The target is a response regulator receiver protein from Methanomicrobiaceae.

Target sequence: MALILIVDDSQFQRTTISSILKKSGHEVIPAKGGVEGIELAIEKKPDLIILDLLMPEFDGFEVLKELKRKSVDIPVLIASADIQDTSHDLCMELGAADFINKPINHDKLTTAINRILGSRD

Starting nanobody sequence: QVQLQESGGGLVQAGGSLRLSCAASGNLSSNSTDGWYRQAPGKEREFVAGIRKTVTAYADSVKGRFTISRDNAKNTVYLQMNSLKPEDTAVYYCAAYDYDVGQYYWGQGTQVTVSS

The predicted pose of the binder on its target:
Amino acid sequence: MALILIVDDSQFQRTTISSILKKSGHEVIPAKGGVEGIELAIEKKPDLIILDLLMPEFDGFEVLKELKRKSVDIPVLIASADIQDTSHDLCMELGAADFINKPINHDKLTTAINRILGSRD
Amino acid sequence: QVQLQESGGGLVQAGGSLRLSCAASGNLSSNSTDGWYRQAPGKEREFVAGIRKTVTAYADSVKGRFTISRDNAKNTVYLQMNSLKPEDTAVYYCAAYDYDVGQYYWGQGTQVTVSS
């Protein structure tokens, strides 16, 4: 059980990811964009952030940079439709905990969350 | 069709500086993520630096010494390399992913050799 913030400008993606997480017993906070995502990260202090890279006006790269600047120590899982090399490597160097490709399914998401949050004895 | 071409490599003494350029032929969009990679003999290629708009990040081994920048008017990405060390010796490659076209591009590489 974790509190998970979803930052994605697509209602379809937010709904899809929320459904998977709730079925797995997690609580979910949706955010429609990067600015709202940062505000909710600070206010609600989730255990994990799932972050889309390509969003209008304030994209996922800028969110990663701003979270680091504000010393927000919450792991970030990047979820994006794209990707090779430069975007992946930039995100990981900006401090992302892991990166998964869309489309997201239960197995991909659960595996990534468990790796980031770890298994407990 | 976009092609990336690196320039500015060469031989330099430890402690010296070089500036690499990566010029794109064709219409590489400013809506891109650009990066520099390097590969030393017998090693895997590794990330050096990346840039997306104003957001940059660097591998730990080069932080504080290297600076990536992009000139959108010239469609060129730069890597300013200061305080060079022999372990920076490698072939340096630029790469770009253009989000408007959905295409990924690599350069041919430029040799950087740092002598002690």
């Amino acid at each position: 059980m974790a509190l998970i913030l979803i930052v994605d400008d697509s209602q379809f993606q937010r709904t899809t990811i929320s459904s998977i997480l709730k079925k797995s017993g997690h609580e979910v906070i949706p955010a429609k964009g990067g600015v709202e995502g940062i505000e909710l990260a600070i206010e609600k202090k989730p255990d994990l952030i799932i972050l889309d890279l390509l969003m209008p006006e304030f994209d996922g790269f800028e969110v990663l940079k701003e979270l680091k600047r504000k010393s927000v120590d919450i792991p970030v899982l990047i979820a994006s439709a794209d990707i090779q090399d430069t975007s992946h490597d930039l995100c990981m160097e900006l401090g992302a905990a892991d990166f998964i490709n869309k489309p997201i399914n239960h197995d991909k998401l659960t595996t990534a969350i468990n790796r980031i949050l770890g298994s407990r004895d | 069709q976009v092609q990336l071409q690196e320039s500015g490599g060469g031989l330099v003494q430890a402690g010296g500086s070089l500036r690499l350029s990566c010029a794109a032929s064709g219409n590489l969009s400013s809506n891109s993520t650009d990066g520099w990679y390097r590969q030393a003999p017998g090693k895997e290629r590794e990330f050096v630096a990346g840039i997306r708009k104003t957001v940059t990040a660097y591998a730990d081994s080069v932080k504080g010494r290297f600076t990536i920048s992009r000139d959108n008017a010239k469609n060129t990405v730069y890597l300013q390399m200061n305080s060079l060390k022999p372990e920076d010796t490698a072939v340096y490659y630029c790469a770009a992913y253009d989000y408007d076209v959905g295409q990924y591009y690599w350069g041919q590489g430029t040799q950087v050799t740092v002598s002690s």

All structures and statements about binding here come from computation, not from experiment.

The first mutant combines Y58R and A59V in the binder's CDR2 (numbered sequentially along each chain) and is predicted to bind more tightly than the starting design. V59 rests against target E93, which alanine only grazed, while position 58 stays marginal and binder K53 loses its salt bridge to target D59. The added packing may help, but neither edit is tested alone. Both are carried forward.

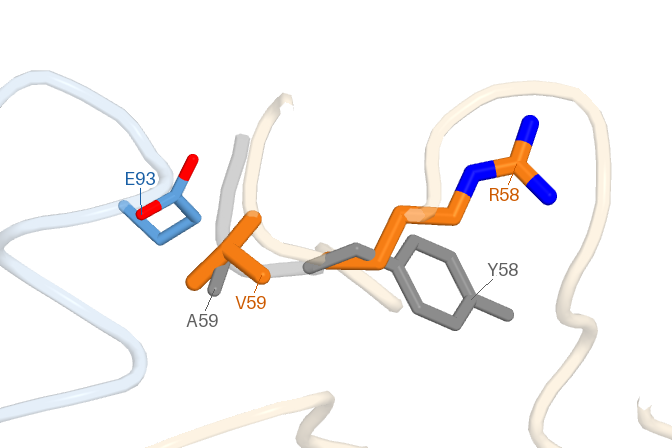
Y58R and A59V beside target E93, with old side chains in gray, new ones in orange and the target in blue. Only one of the repeated predictions is pictured each time, with dashes for its possible hydrogen bonds; the text goes by what most predictions agree on, which may be fewer bonds.

A95T, in CDR3, is predicted to improve binding and is kept. Alanine scarcely reached target T86, whereas threonine hydrogen-bonds to it. Binder Y104 also gains a hydrogen bond to T86, though it leaves target D85, and binder T33 loses its backbone bond to T86 and its contact with target L90. The new polar contacts appear to outweigh these losses.

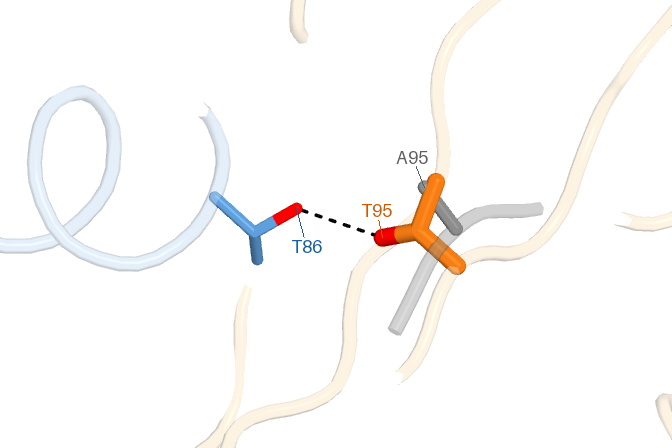
A95T beside target T86.

With Y104F, in CDR3, the nanobody is expected to be a weaker binder. Tyrosine lies against target Q84 and T86 and hydrogen-bonds to the backbone and side chain of T86. Phenylalanine only brushes T86, suggesting that the hydroxyl holds the ring in place. Y104 stays.

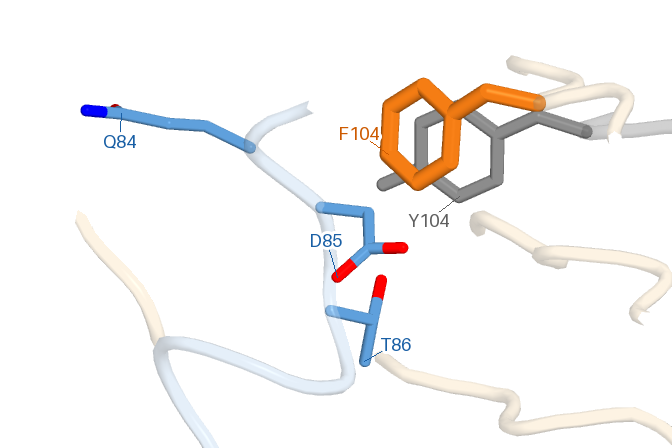
Y104F with target Q84, D85 and T86.

The CDR1 mutant T33V is predicted to bind more tightly and becomes the best design so far. Both side chains sit against target T86, so the contacts do not explain the gain. Replacing a hydroxyl with a methyl group may make this position easier to bury.

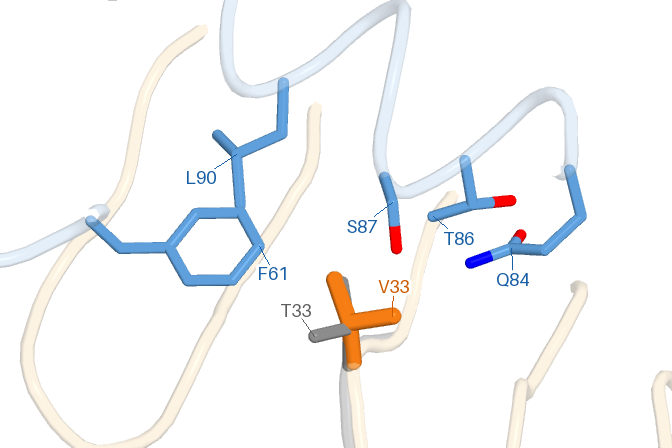
T33V among target F61, Q84, T86, S87 and L90.

T56Y, in CDR2, is predicted to impair binding severely and is dropped. Threonine makes only glancing contact with target L90 and L94, and the mutant cannot be placed reliably on the target. The ring may be too large here, but no dependable contacts show this.

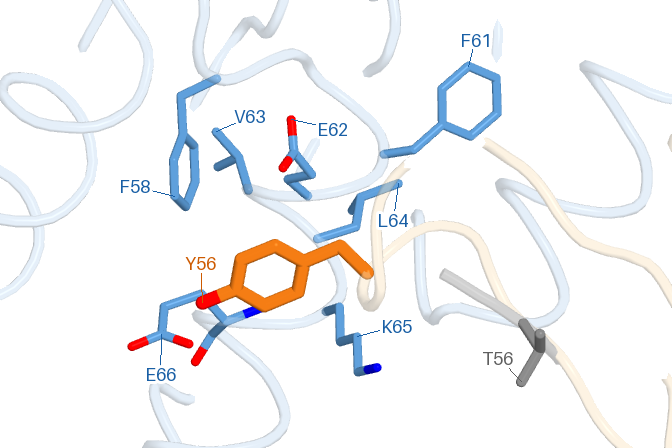
T56Y overlaid on the earlier design's pose, near target F61, E62 and K65.

Next door, V55Y is expected to give a much weaker binder. Valine nestles among F61, E62, K65 and L94 on the target's helices. Tyrosine keeps only E62, to which it hydrogen-bonds, and binder F47 loses contact with target L90. The new bond seems a poor exchange for compact nonpolar packing, and valine is retained.

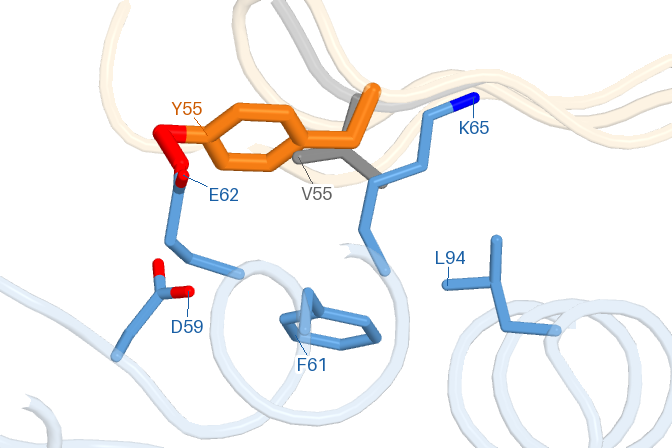
V55Y with target F61, E62, K65 and L94.

A mutant pairing A57M in CDR2 with Y104N in CDR3 is predicted to bind far more weakly and is set aside. Methionine contacts target E93 and L94 as alanine did. Asparagine gives up the tyrosine's hydrogen bonds to target T86 and hardly reaches Q84, while binder T95 also stops hydrogen-bonding to T86. Crowding at 57, the lost bonds, or both could be responsible.

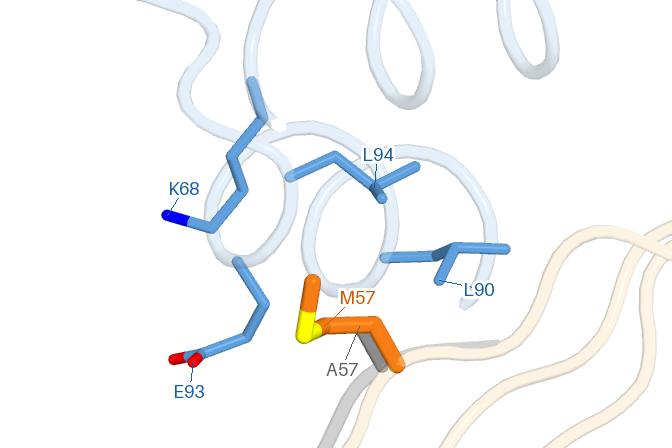
A57M with target K68, L90, E93 and L94.

Together, R52Y in CDR2 and Y104T leave predicted binding about the same, and neither is adopted. Y52 lies against target D59 and F61 but lacks the arginine's salt bridge to D59. T104 makes no lasting contact, binder T95 loses its bond to target T86, and binder V59 regains packing against target E93. Either the lost polar contacts are dispensable in this setting or the new packing offsets them.

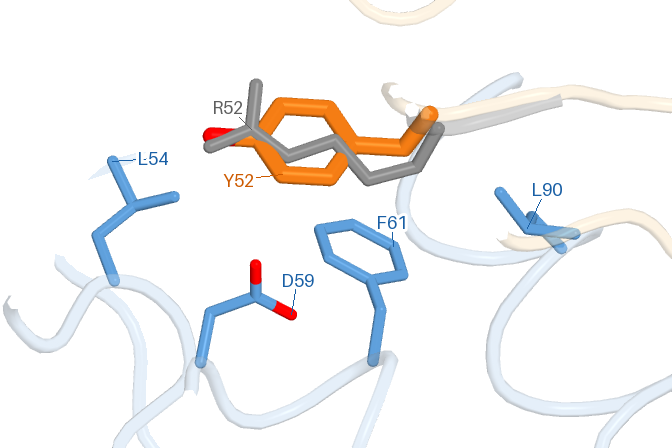
R52Y with target L54, D59, F61 and L90.

T95H is expected to make a weaker binder than the best design so far. Histidine still hydrogen-bonds to target T86, and binder Y37 gains a bond there. However, binder Y104 loses its bonds to T86 and binder F47 parts from target L90, suggesting that the ring disturbs its neighbours. The edit is discarded.

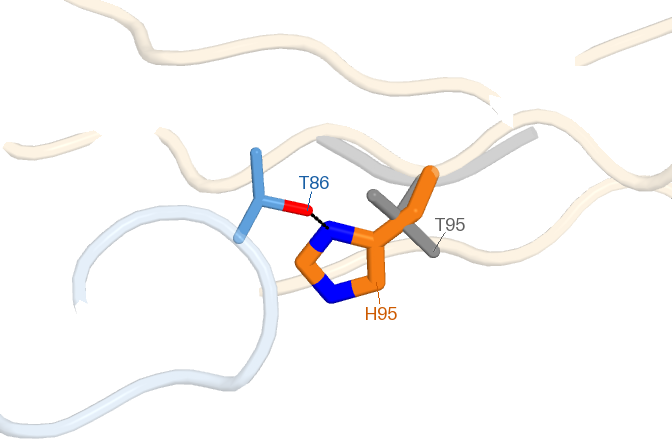
T95H beside target T86.

At the same position, T95I is predicted to impair binding greatly, so threonine remains. Isoleucine is branched like threonine but has no hydroxyl, and it only skims target T86. Packing also lapses between binder Y104 and T86, and between binder F47 and target L90. The site appears to prefer a side chain that is both small and polar.

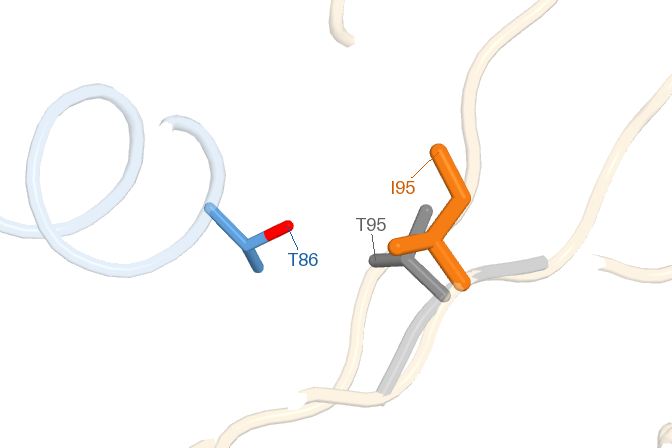
T95I beside target T86.

The mutant carrying G35L in CDR1 and T54Y in CDR2 is predicted to bind much more weakly and is not kept. The original residues lightly touch target T86 and K65, respectively. The mutant has no trustworthy binding arrangement, so added bulk is a plausible cause that cannot be assigned to either edit.

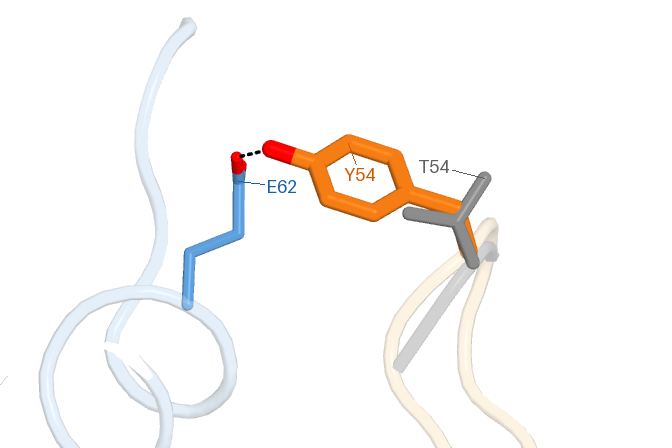
T54Y with target E62.

Combining R52Y with V55I is expected to yield a weaker binder, and both edits are dropped. Isoleucine touches the same target residues as valine, Y52 again trades the salt bridge for packing, and binder Y104 shifts from target Q84 to D85. Since R52Y was tolerated alongside Y104T, the larger residue at 55 may be the cost, although no mutant isolates it.

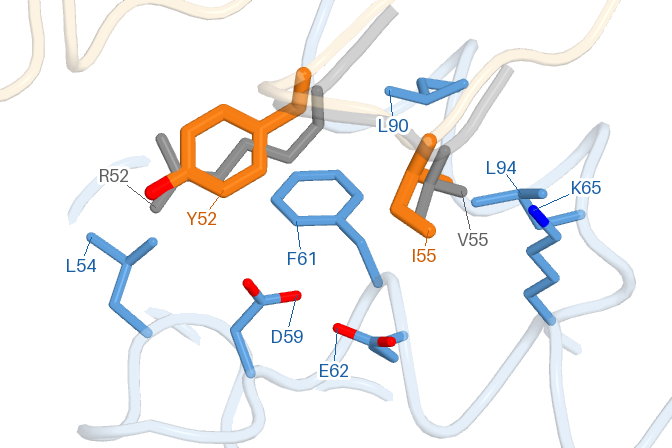
R52Y and V55I with target D59, F61, E62, K65 and L94.

A57F is predicted to impair binding sharply and is rejected. Alanine fits against E93 and L94 on a target helix, whereas the phenylalanine mutant finds no well-defined position. Such a close approach probably leaves too little room for a ring.

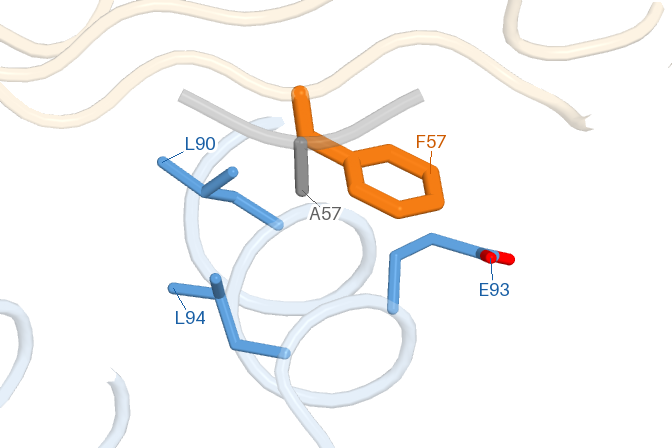
A57F with target L90, E93 and L94.

A far weaker binder is also expected from G50R, in CDR2. Glycine lies just within reach of target L90, and with arginine the placement of the nanobody becomes uncertain. A long, charged side chain would plausibly be hard to bury beside that leucine. Glycine stays.

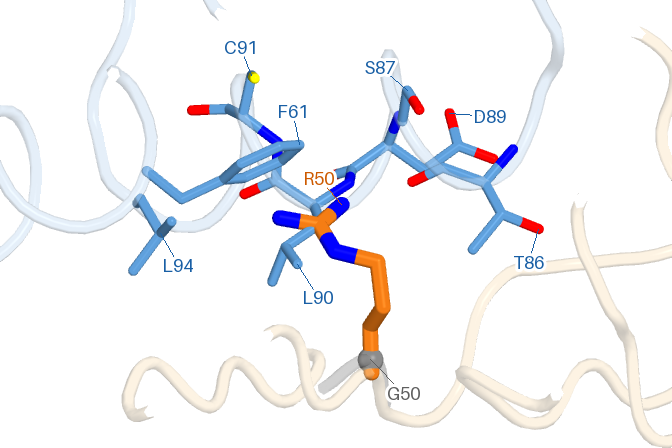
G50R overlaid on the earlier design's pose, near target F61, T86, S87 and L90.

The R52L mutant is predicted to bind far more weakly and is not pursued. Arginine pairs with target D59 and leans on F61, while leucine yields no reliable complex. Lost charge may be only part of the reason, because the mutants with uncharged tyrosine suffer less. Reach, or a flat group with some polarity, may matter too.

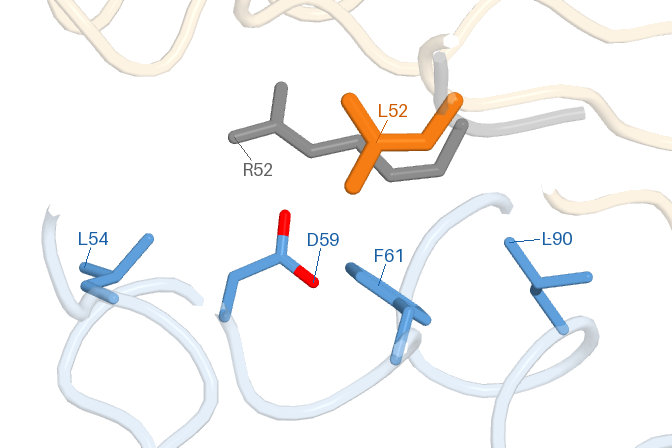
R52L with target L54, D59, F61 and L90.

T56D in CDR2 together with Y99P in CDR3 is predicted to impair binding heavily, and neither is carried forward. T56 is peripheral, but Y99 lies against target L54 and D82 and hydrogen-bonds to S87. The mutant's own contacts are uncertain. Proline removes that ring and may bend the loop, while aspartate adds charge near an acidic surface, so either could contribute.

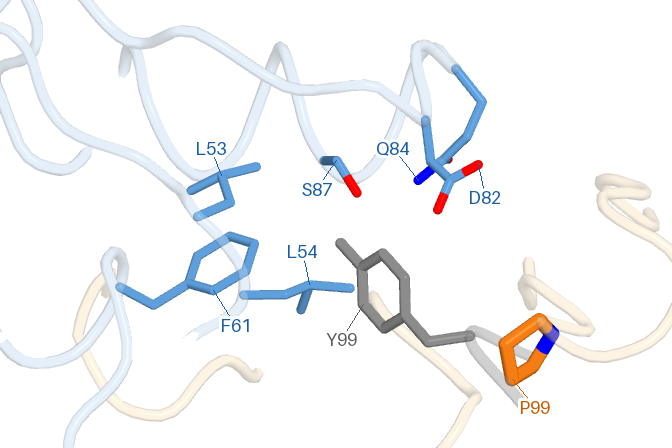
Y99P overlaid on the earlier design's pose, near target L54, D82 and S87.

With A57P, the nanobody is expected to be a much weaker binder, so alanine is retained. The binder sits differently on the target, with proline against T86 instead of E93 and L94. Proline restricts the backbone and removes an amide hydrogen, which may distort this part of CDR2.

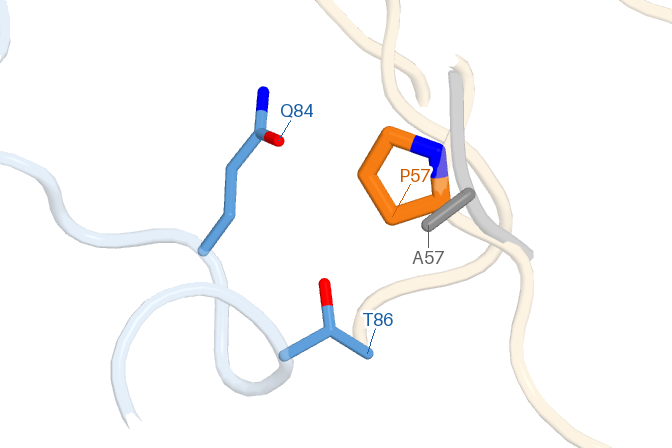
A57P with target Q84 and T86, the earlier binder overlaid on the new pose.

Y97Q, in CDR3, is predicted to bind about as tightly as the best design so far and is not adopted. Tyrosine rests on target loop residues D82 and Q84, whereas glutamine hydrogen-bonds to their backbones and to S87 while still touching Q84. Binder V33, Y37 and Y104 also gain packing. The cost of stripping water from polar groups may cancel the benefit of these contacts.

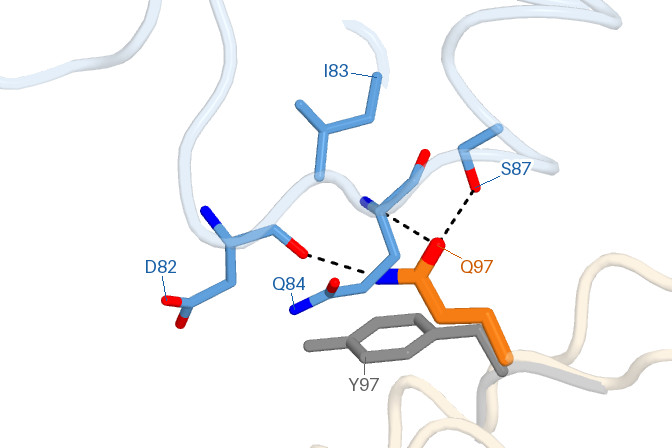
Y97Q with target D82, I83, Q84 and S87.

The best design overall carries T33V, Y58R, A59V and A95T, and is predicted to bind far more tightly than the starting nanobody.

Final sequence: QVQLQESGGGLVQAGGSLRLSCAASGNLSSNSVDGWYRQAPGKEREFVAGIRKTVTARVDSVKGRFTISRDNAKNTVYLQMNSLKPEDTAVYYCTAYDYDVGQYYWGQGTQVTVSS

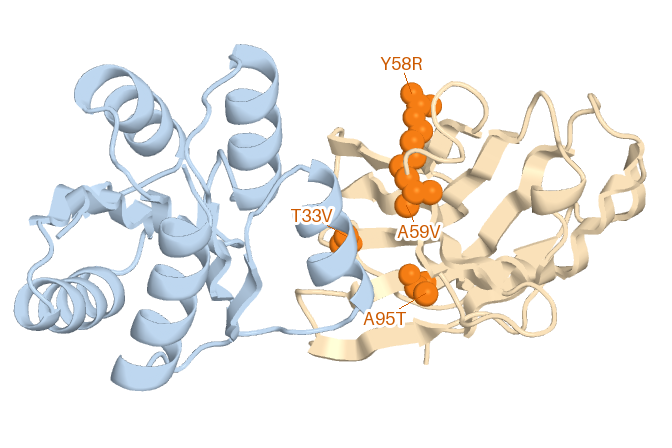
The final complex, with the target in pale blue, the binder in pale orange and the side chains changed by T33V, Y58R, A59V and A95T as orange spheres.

The predictions favor a binder that surrounds target T86 with well-fitted hydrogen-bonding groups: a small hydroxyl side chain at 95, tyrosine rather than phenylalanine at 104, and framework Y37, which also bonds to target D89. Valine suits position 33 beside them. Binder Y99 covers target L54 and D82, while position 97 accepts either an aromatic ring or a polar amide.

Along the target's helices, the predictions favor compact nonpolar residues, with V55 among target F61, E62, K65 and L94, and A57 against target E93 and L94. Framework F47 covers target L90, binder R52 supplies both a charge for target D59 and packing for F61, and binder R58 and V59 are favored as a pair. Edits to avoid are large side chains at binder positions 50, 55, 56, 57 and 95, leucine at 52 and proline at 57. An added hydrogen bond is not enough to improve predicted binding, particularly when it displaces close packing.